A phenylalanine on a strand of the target, a bacterial flavodoxin-like domain-containing protein, marked this site. Around it lay nonpolar side chains from neighboring strands and a helix, bordered by loops and charged residues.

Target sequence: MSDKILVTYASKCGSTSEVAEAIGKVLCDKGAAADVRPAKDVADASDYQAVVVGSAIRAGQLLPPATKFVETHQGALSRVPVAYFVVCLTMKDDTEENRRTVAAYLDPVREMVQPVEVGLFAGAMNYSELPEDGYSEYSALAHTALGDEG

Starting binder sequence: SDDDDDEEERLERFLDEILALARLQQFRERLDEAEREAPHNEEARREAEKVREQTRELKRRARERFGLDV

The 70-residue minibinder laid its first helix along this surface, while its second helix reached the target around Glu137 and Leu141. All structures and changes in binding described here came from computation, not experiment. Each step was built on and compared with the incumbent, the best design up to that point.

## Step 1: Asp3Leu/Leu21Arg/Gln25His

Binder Asp3, in the N-terminal loop, grazed target Lys92. On the first helix, Leu21 packed on target Pro81 and Val116, and Gln25 on target Gln49 and Pro81. Predicted binding was improved, and all three swaps were carried forward.

Leu3 still only grazed the target, and Arg21 kept Val116. His25 lay against target Val80 and Pro81 and hydrogen-bonded to the backbone of Arg79. A ring that both packs and hydrogen-bonds may suit this edge, though its contribution was not isolated.

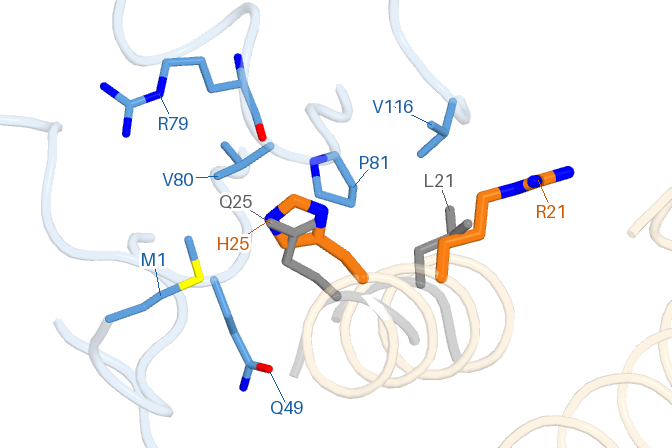
Gln25His and Leu21Arg near target Arg79, Val80, Pro81 and Val116, with old side chains gray, new ones orange and target residues blue. Throughout, dashed lines are the polar contacts of just the one model drawn; the description keeps to bonds found in a majority of the models.

## Step 2: Phe14Lys/Leu19His

Binder Phe14, in the first helix, nestled among target Val52, Ala83 to Phe85, Glu117 to Gly119, and Phe121. Leu19 rested on target Leu27 and Lys30. The pair was strongly disfavored by the calculation and was dropped.

No reliable pose emerged. Burying a charged lysine in a largely nonpolar pocket was a plausible cause, although the more polar His19 could have contributed.

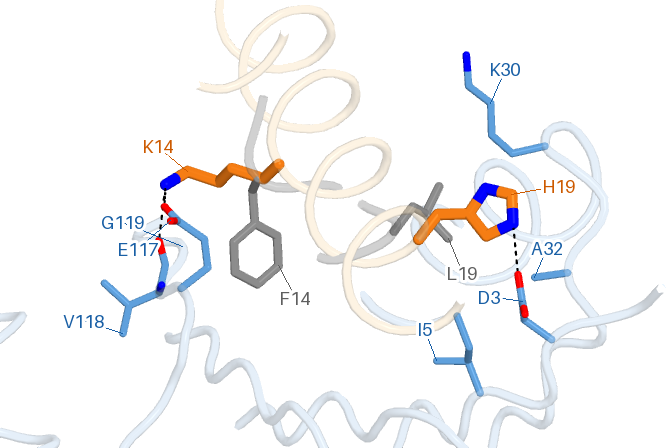
Phe14Lys and Leu19His, with target Ile5, Lys30 and Glu117 to Gly119.

## Step 3: Glu7Arg/Glu8Leu

Near the start of the first helix, binder Glu7 packed on target Phe121 and Ala122 and hydrogen-bonded to the backbone of Ala122 to Ala124. Glu8 brushed target Asn126. The variant was less likely to bind, by the model, so the incumbent stayed.

The pose shifted, Arg7 held no steady contact, and Leu8 met target Tyr138. Binder Leu11 and Phe14 lost target Ile23 and Phe85, respectively. Arginine cannot accept backbone hydrogen bonds as a carboxylate does, but the wider disturbance may have mattered more.

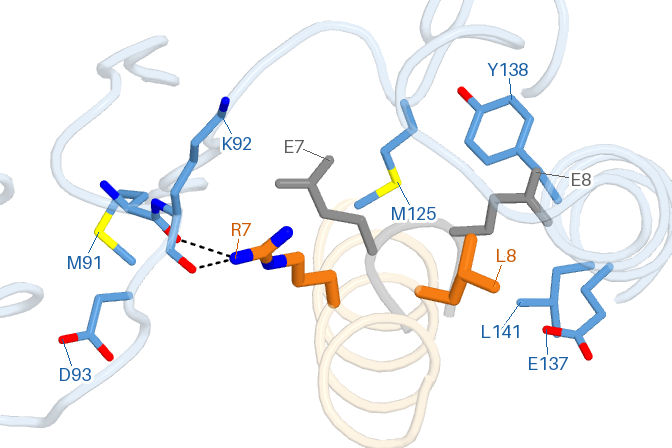
Glu7Arg and Glu8Leu, with the old binder laid onto the new pose, near target Lys92, Met125 and Tyr138.

## Step 4: Asp4Leu/Arg61Glu

Binder Asp4, in the loop, skimmed target Ala124 to Asn126, and Arg61 on the second helix had no steady partner. The swaps were predicted to be neutral and were not kept.

Leu4 packed on target Met125, while Glu61 stayed free. Neither an extra peripheral contact nor a charge reversal away from steady contact appeared to count for much.

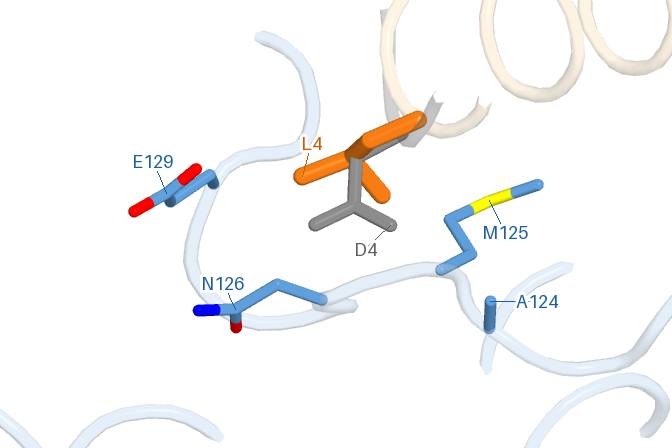
Asp4Leu beside target Ala124, Met125 and Asn126.

## Step 5: Leu15Ile/Ile18Val

Both positions lay on the first helix's nonpolar face, Leu15 against target Ile23, Val26 and Leu27, and Ile18 against target Val52 and Ala83. The calculation favored this pair, which entered the incumbent.

Ile15 kept the same partners, while the smaller Val18 made only light contact. The pose shifted and binder Phe14 reached target Ile23, although Arg10 lost a backbone hydrogen bond and Glu12 a salt bridge. The reshaped face may have let the helix seat better; neither swap was tested alone.

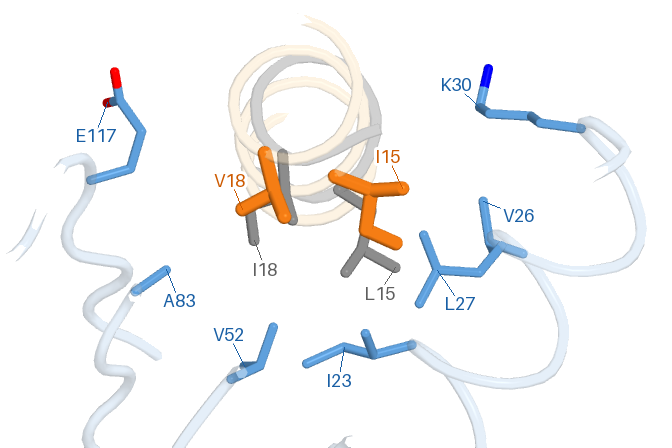
Leu15Ile and Ile18Val facing target Ile23, Val26, Leu27, Val52 and Ala83.

## Step 6: Asp4Gly/Glu17Lys

Binder Asp4 just touched target Ala124. Glu17, on the first helix, pressed against the like-charged target Glu117. By the model, the new design was more likely to bind, and it became the incumbent.

Gly4 made no steady contact, and Lys17 packed on Glu117. In the shifted pose, binder Arg10 regained its hydrogen bond to the target Leu120 backbone, while His25 lost its own. Relief of charge repulsion was the likeliest explanation, though removing the loop's acid may also have helped.

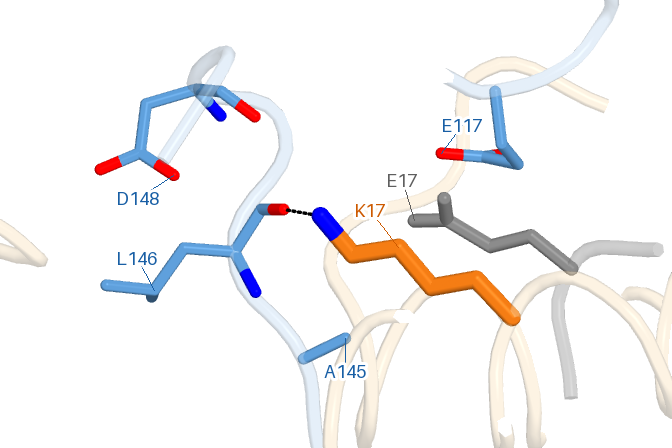
Glu17Lys beside target Glu117.

## Step 7: Phe14Met/Arg65Tyr/Phe66Leu

Binder Phe14 filled its pocket. On the second helix, Arg65 formed a salt bridge with target Glu137, and Phe66 packed on target Thr144. Predicted binding was essentially unchanged, and the incumbent stood.

Met14 kept only target Ile23 and Phe121, and the other two positions lost steady contact. The pose shifted, adding packing by binder Leu11, Val18 and Arg21. Those gains, and methionine's flexible nonpolar chain, may have offset the losses.

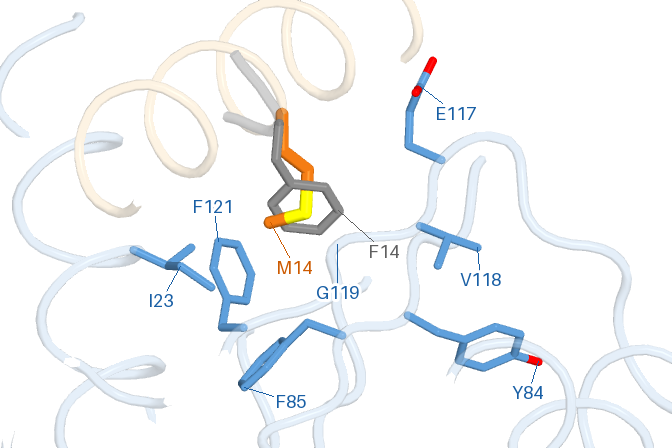
Phe14Met among target Ile23, Phe85, Val118 and Phe121.

## Step 8: Phe14Lys/His25Glu/Arg65Ser

These swaps replaced the binder's pocket phenylalanine, the histidine resting on target Pro81, and the arginine paired with target Glu137. They were predicted to be highly deleterious and were discarded.

The model could not place the binder with confidence. Lys14 was shared with step 2, and the Arg65 bridge had seemed dispensable in step 7, so suspicion fell mainly on charge in the pocket.

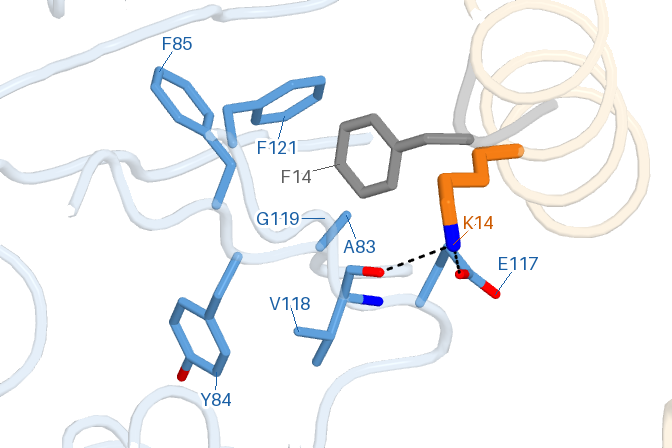
Phe14Lys with target Ala83 to Phe85, Glu117 to Gly119, and Phe121.

## Step 9: Glu7Asp/Arg10Gly/Phe14Tyr

Binder Glu7 hydrogen-bonded to the backbone of target Ala122 and Gly123, and Phe14 occupied the pocket. Between them, Arg10 paired with target Asp94 and bonded to the Leu120 backbone, despite lying near target Arg99. Predicted binding was reduced, and the swaps were set aside.

In a shifted pose, Asp7 retained the backbone bonds, but Gly10 merely grazed target Phe121. Tyr14 hydrogen-bonded to the target Tyr84 backbone while losing Ile23 and Val52. The cost could have come from the lost arginine contacts, a helix-weakening glycine, or the hydroxyl in the pocket.

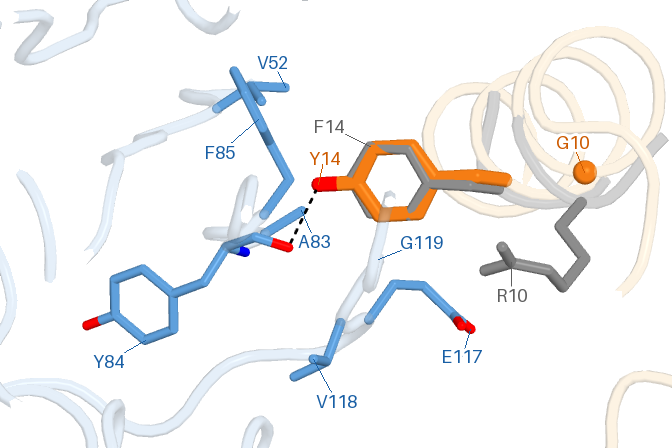
Phe14Tyr and Arg10Gly, with target Val52, Ala83 to Phe85, and Glu117 to Gly119.

## Step 10: Glu7Asp/Leu19Met

Besides its backbone bonds, binder Glu7 packed on target Phe121, Ala122 and Met125. Leu19 touched target Leu27, Lys30 and Tyr138. The calculation neither favored nor disfavored the variant, which was not adopted.

The pose moved and Asp7 lost steady contact, while Met19 kept Leu27 and Lys30. The Glu7 bonds thus seemed replaceable, perhaps compensated by the restored bond from binder His25 to the target Arg79 backbone.

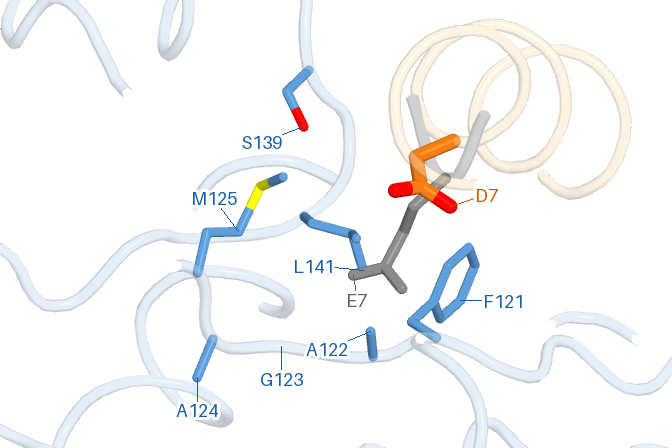
Glu7Asp near the target stretch from Phe121 to Met125.

## Step 11: Arg21His/Glu57Ala

Binder Arg21 packed on target Val116 and by now formed a salt bridge with Glu117. Glu57, on the second helix, had no steady contact. The design was about as likely to bind as before, by the model, and the incumbent remained.

His21 gave up the bridge but packed on target Pro81 and Val116, and Ala57 brushed target Ala145. Packing apparently could substitute for charge pairing at this rim.

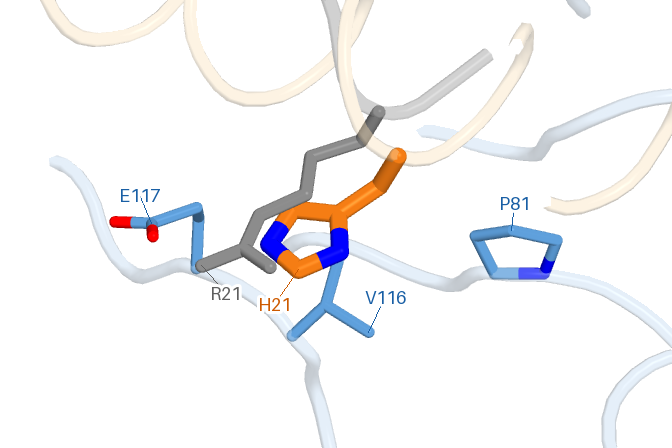
Arg21His beside target Pro81, Val116 and Glu117.

## Step 12: Leu3Ile/Glu7Ala/Phe14His

Binder Leu3 lightly touched target Asp94, Glu7 held the backbone of target Ala122 and Gly123, and Phe14 sat in the pocket. Predicted binding was sharply reduced, so none of the swaps survived.

The pose changed, leaving Ile3 and Ala7 without steady partners. His14 kept target Glu117 to Gly119 and Phe121 but lost the pocket's other side, including Val52 and Phe85. Since methionine had been tolerated with less contact, histidine's polarity was a likelier culprit than its size, possibly compounded by the loss of Glu7.

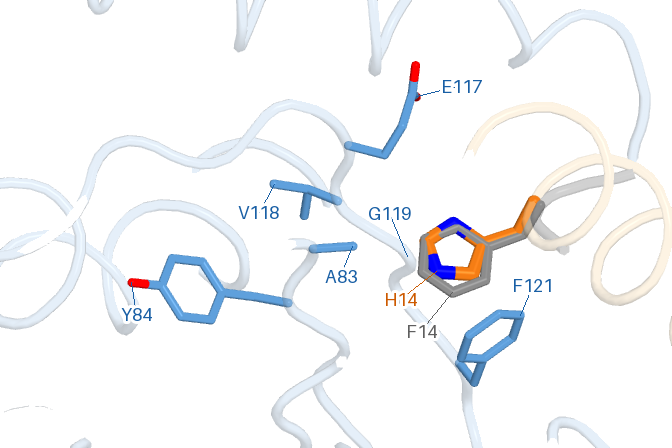
Phe14His, with the old binder laid onto the new pose, near target Tyr84, Val118, Gly119 and Phe121.

## Step 13: Asp2Glu/Arg23Tyr

Neither binder Asp2, in the loop, nor Arg23, on the first helix, had a steady target contact. The predicted effect was neutral, and the incumbent was retained.

Glu2 stayed free. Tyr23 packed on target Tyr138, Ser139 and Ala142 and hydrogen-bonded to Ser139, while binder Gln26 and Phe27 also gained contacts. Why this larger interface brought no predicted gain was unclear.

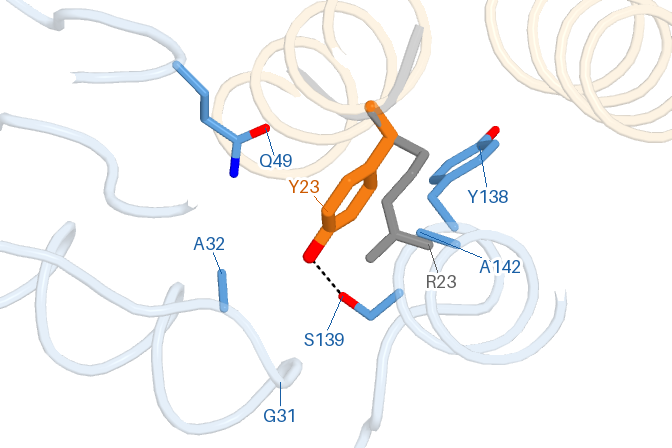
Arg23Tyr with target Tyr138, Ser139 and Ala142.

## Step 14: Leu11Ile/Leu19Val

On the first helix, binder Leu11 packed on target Ile23, Phe121 and Met125, and Leu19 on target Leu27, Lys30 and Tyr138. The swaps left predicted binding about the same and were not taken up.

With the pose shifted, Ile11 kept Ile23 and Phe121, while Val19 scarcely reached Leu27. Preserving nonpolar bulk at position 11 seemed sufficient, and position 19 appeared forgiving of a smaller side chain.

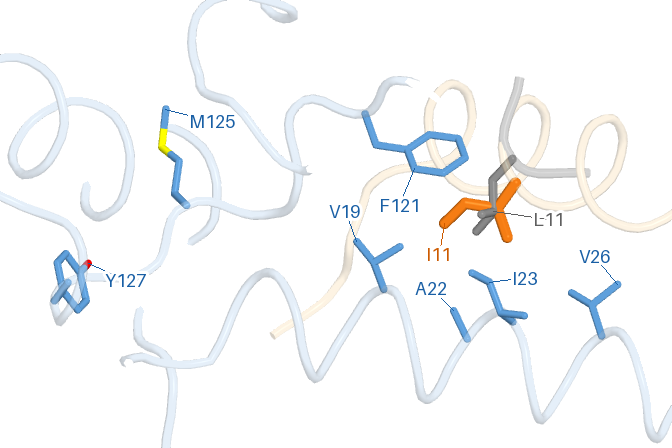
Leu11Ile among target Ile23, Phe121 and Met125.

## Step 15: Leu11Thr/Asp16Ser/Ala62Gln

Binder Leu11 lay against target Ile23, Phe121 and Met125, and Asp16 formed a salt bridge with target Lys30. Ala62, on the second helix, had no steady partner. This combination was disfavored by the calculation and was dropped.

In the altered pose, Thr11 only brushed the target, Ser16 hydrogen-bonded to Lys30, and Gln62 stayed free. Binder Leu19 also lost target Leu27. Given that isoleucine had been tolerated, the smaller, more polar threonine probably left the nonpolar patch underfilled.

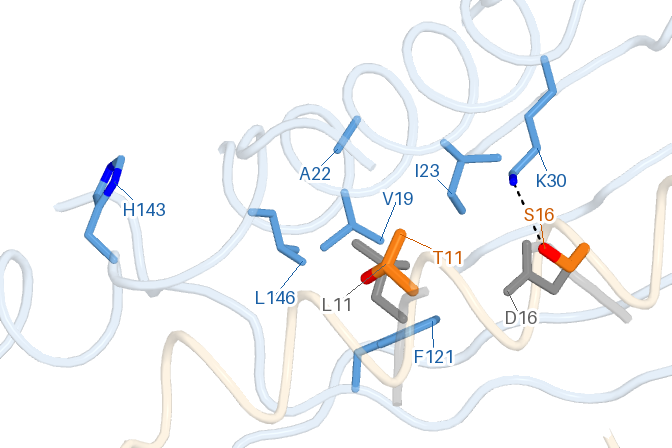
Leu11Thr and Asp16Ser near target Ile23, Phe121 and Lys30.

## Step 16: Asp6Ser/Asp16Gln

Binder Asp6, at the end of the loop, had no steady contact, while Asp16 paired with target Lys30. The swaps were predicted to be beneficial, and both joined the incumbent.

Ser6 remained free, and Gln16 only grazed target Lys30 and Tyr138. As the pose shifted, binder Asp2 formed a salt bridge with target Arg99, and Leu3 packed on target Asp94. The gain may have come from this loop engagement, or from shedding negative charge against an acidic target. The Asp16 bridge was evidently not required.

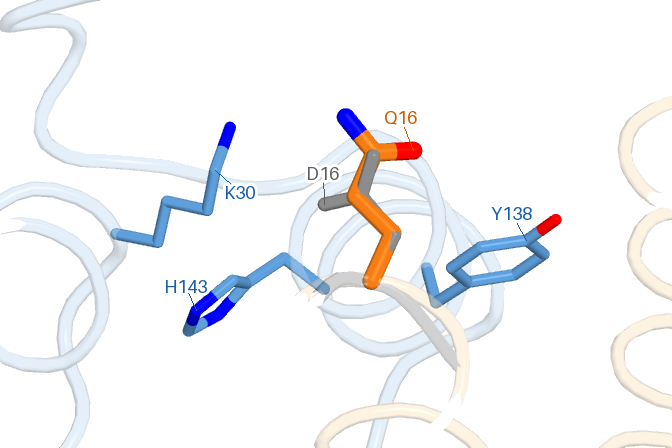
Asp16Gln near target Lys30, Tyr138 and His143.

## Step 17: Phe14Pro/Ala62Lys

Binder Phe14 still spanned the pocket from target Val52 to Phe121, and Ala62 made no steady contact. The variant was far less likely to bind, by the model, and was rejected.

No dependable pose was found. Proline would both vacate much of the pocket and break the helix's backbone hydrogen bonding, making it a likelier cause than Lys62.

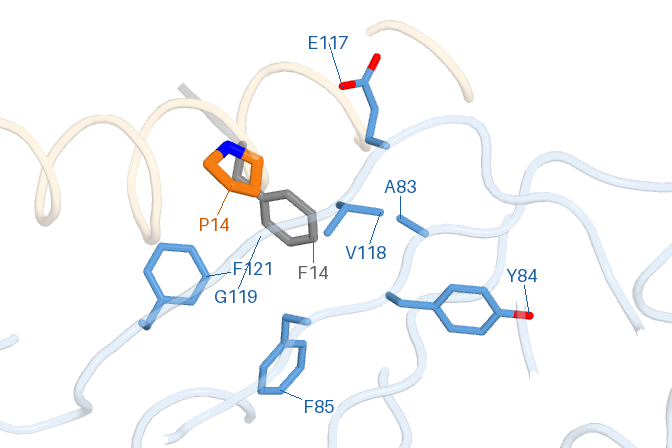
Phe14Pro, with the variant laid onto the earlier design's pose, near target Phe85, Val118 and Phe121.

## The resulting design

The best design came from step 16 and carried Asp3Leu/Asp4Gly/Asp6Ser/Leu15Ile/Asp16Gln/Glu17Lys/Ile18Val/Leu21Arg/Gln25His. Its predicted binding was greatly improved over the start, and its interface was modelled with confidence.

Final binder sequence: SDLGDSEEERLERFIQKVLARARLHQFRERLDEAEREAPHNEEARREAEKVREQTRELKRRARERFGLDV

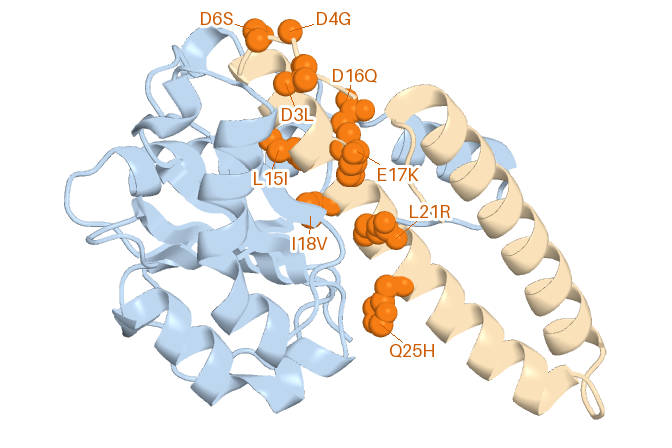
The whole final complex, with the target pale blue, the binder pale orange, and side chains that differ from the start as orange spheres.

## What the predictions favored

The predictions favored a helix with a nonpolar face centered on binder position 14, in the pocket lined by target Val52, Phe85, Val118 and Phe121. Phenylalanine suited it and methionine was tolerated. Variants with tyrosine there were disfavored, and those with lysine, histidine or proline strongly so, always alongside other swaps. Position 11 called for leucine or isoleucine rather than threonine against target Ile23 and Phe121. Ile15 and Val18 were favored together, while position 19 accepted leucine, methionine or valine.

At the rim, the calculation favored designs with positive charge near target Glu117, which finally paired with both binder Lys17 and Arg21, and with fewer acids in the N-terminal loop. Binder Arg10 and Glu7 seemed worth keeping, though the evidence came from combined swaps and Asp7 was tolerated once. Extra peripheral packing and the salt bridges from binder positions 16 and 65 appeared to matter little. The main things to avoid, by the model, were charge or polarity at positions 11 and 14, and helix-breaking residues along the binding face.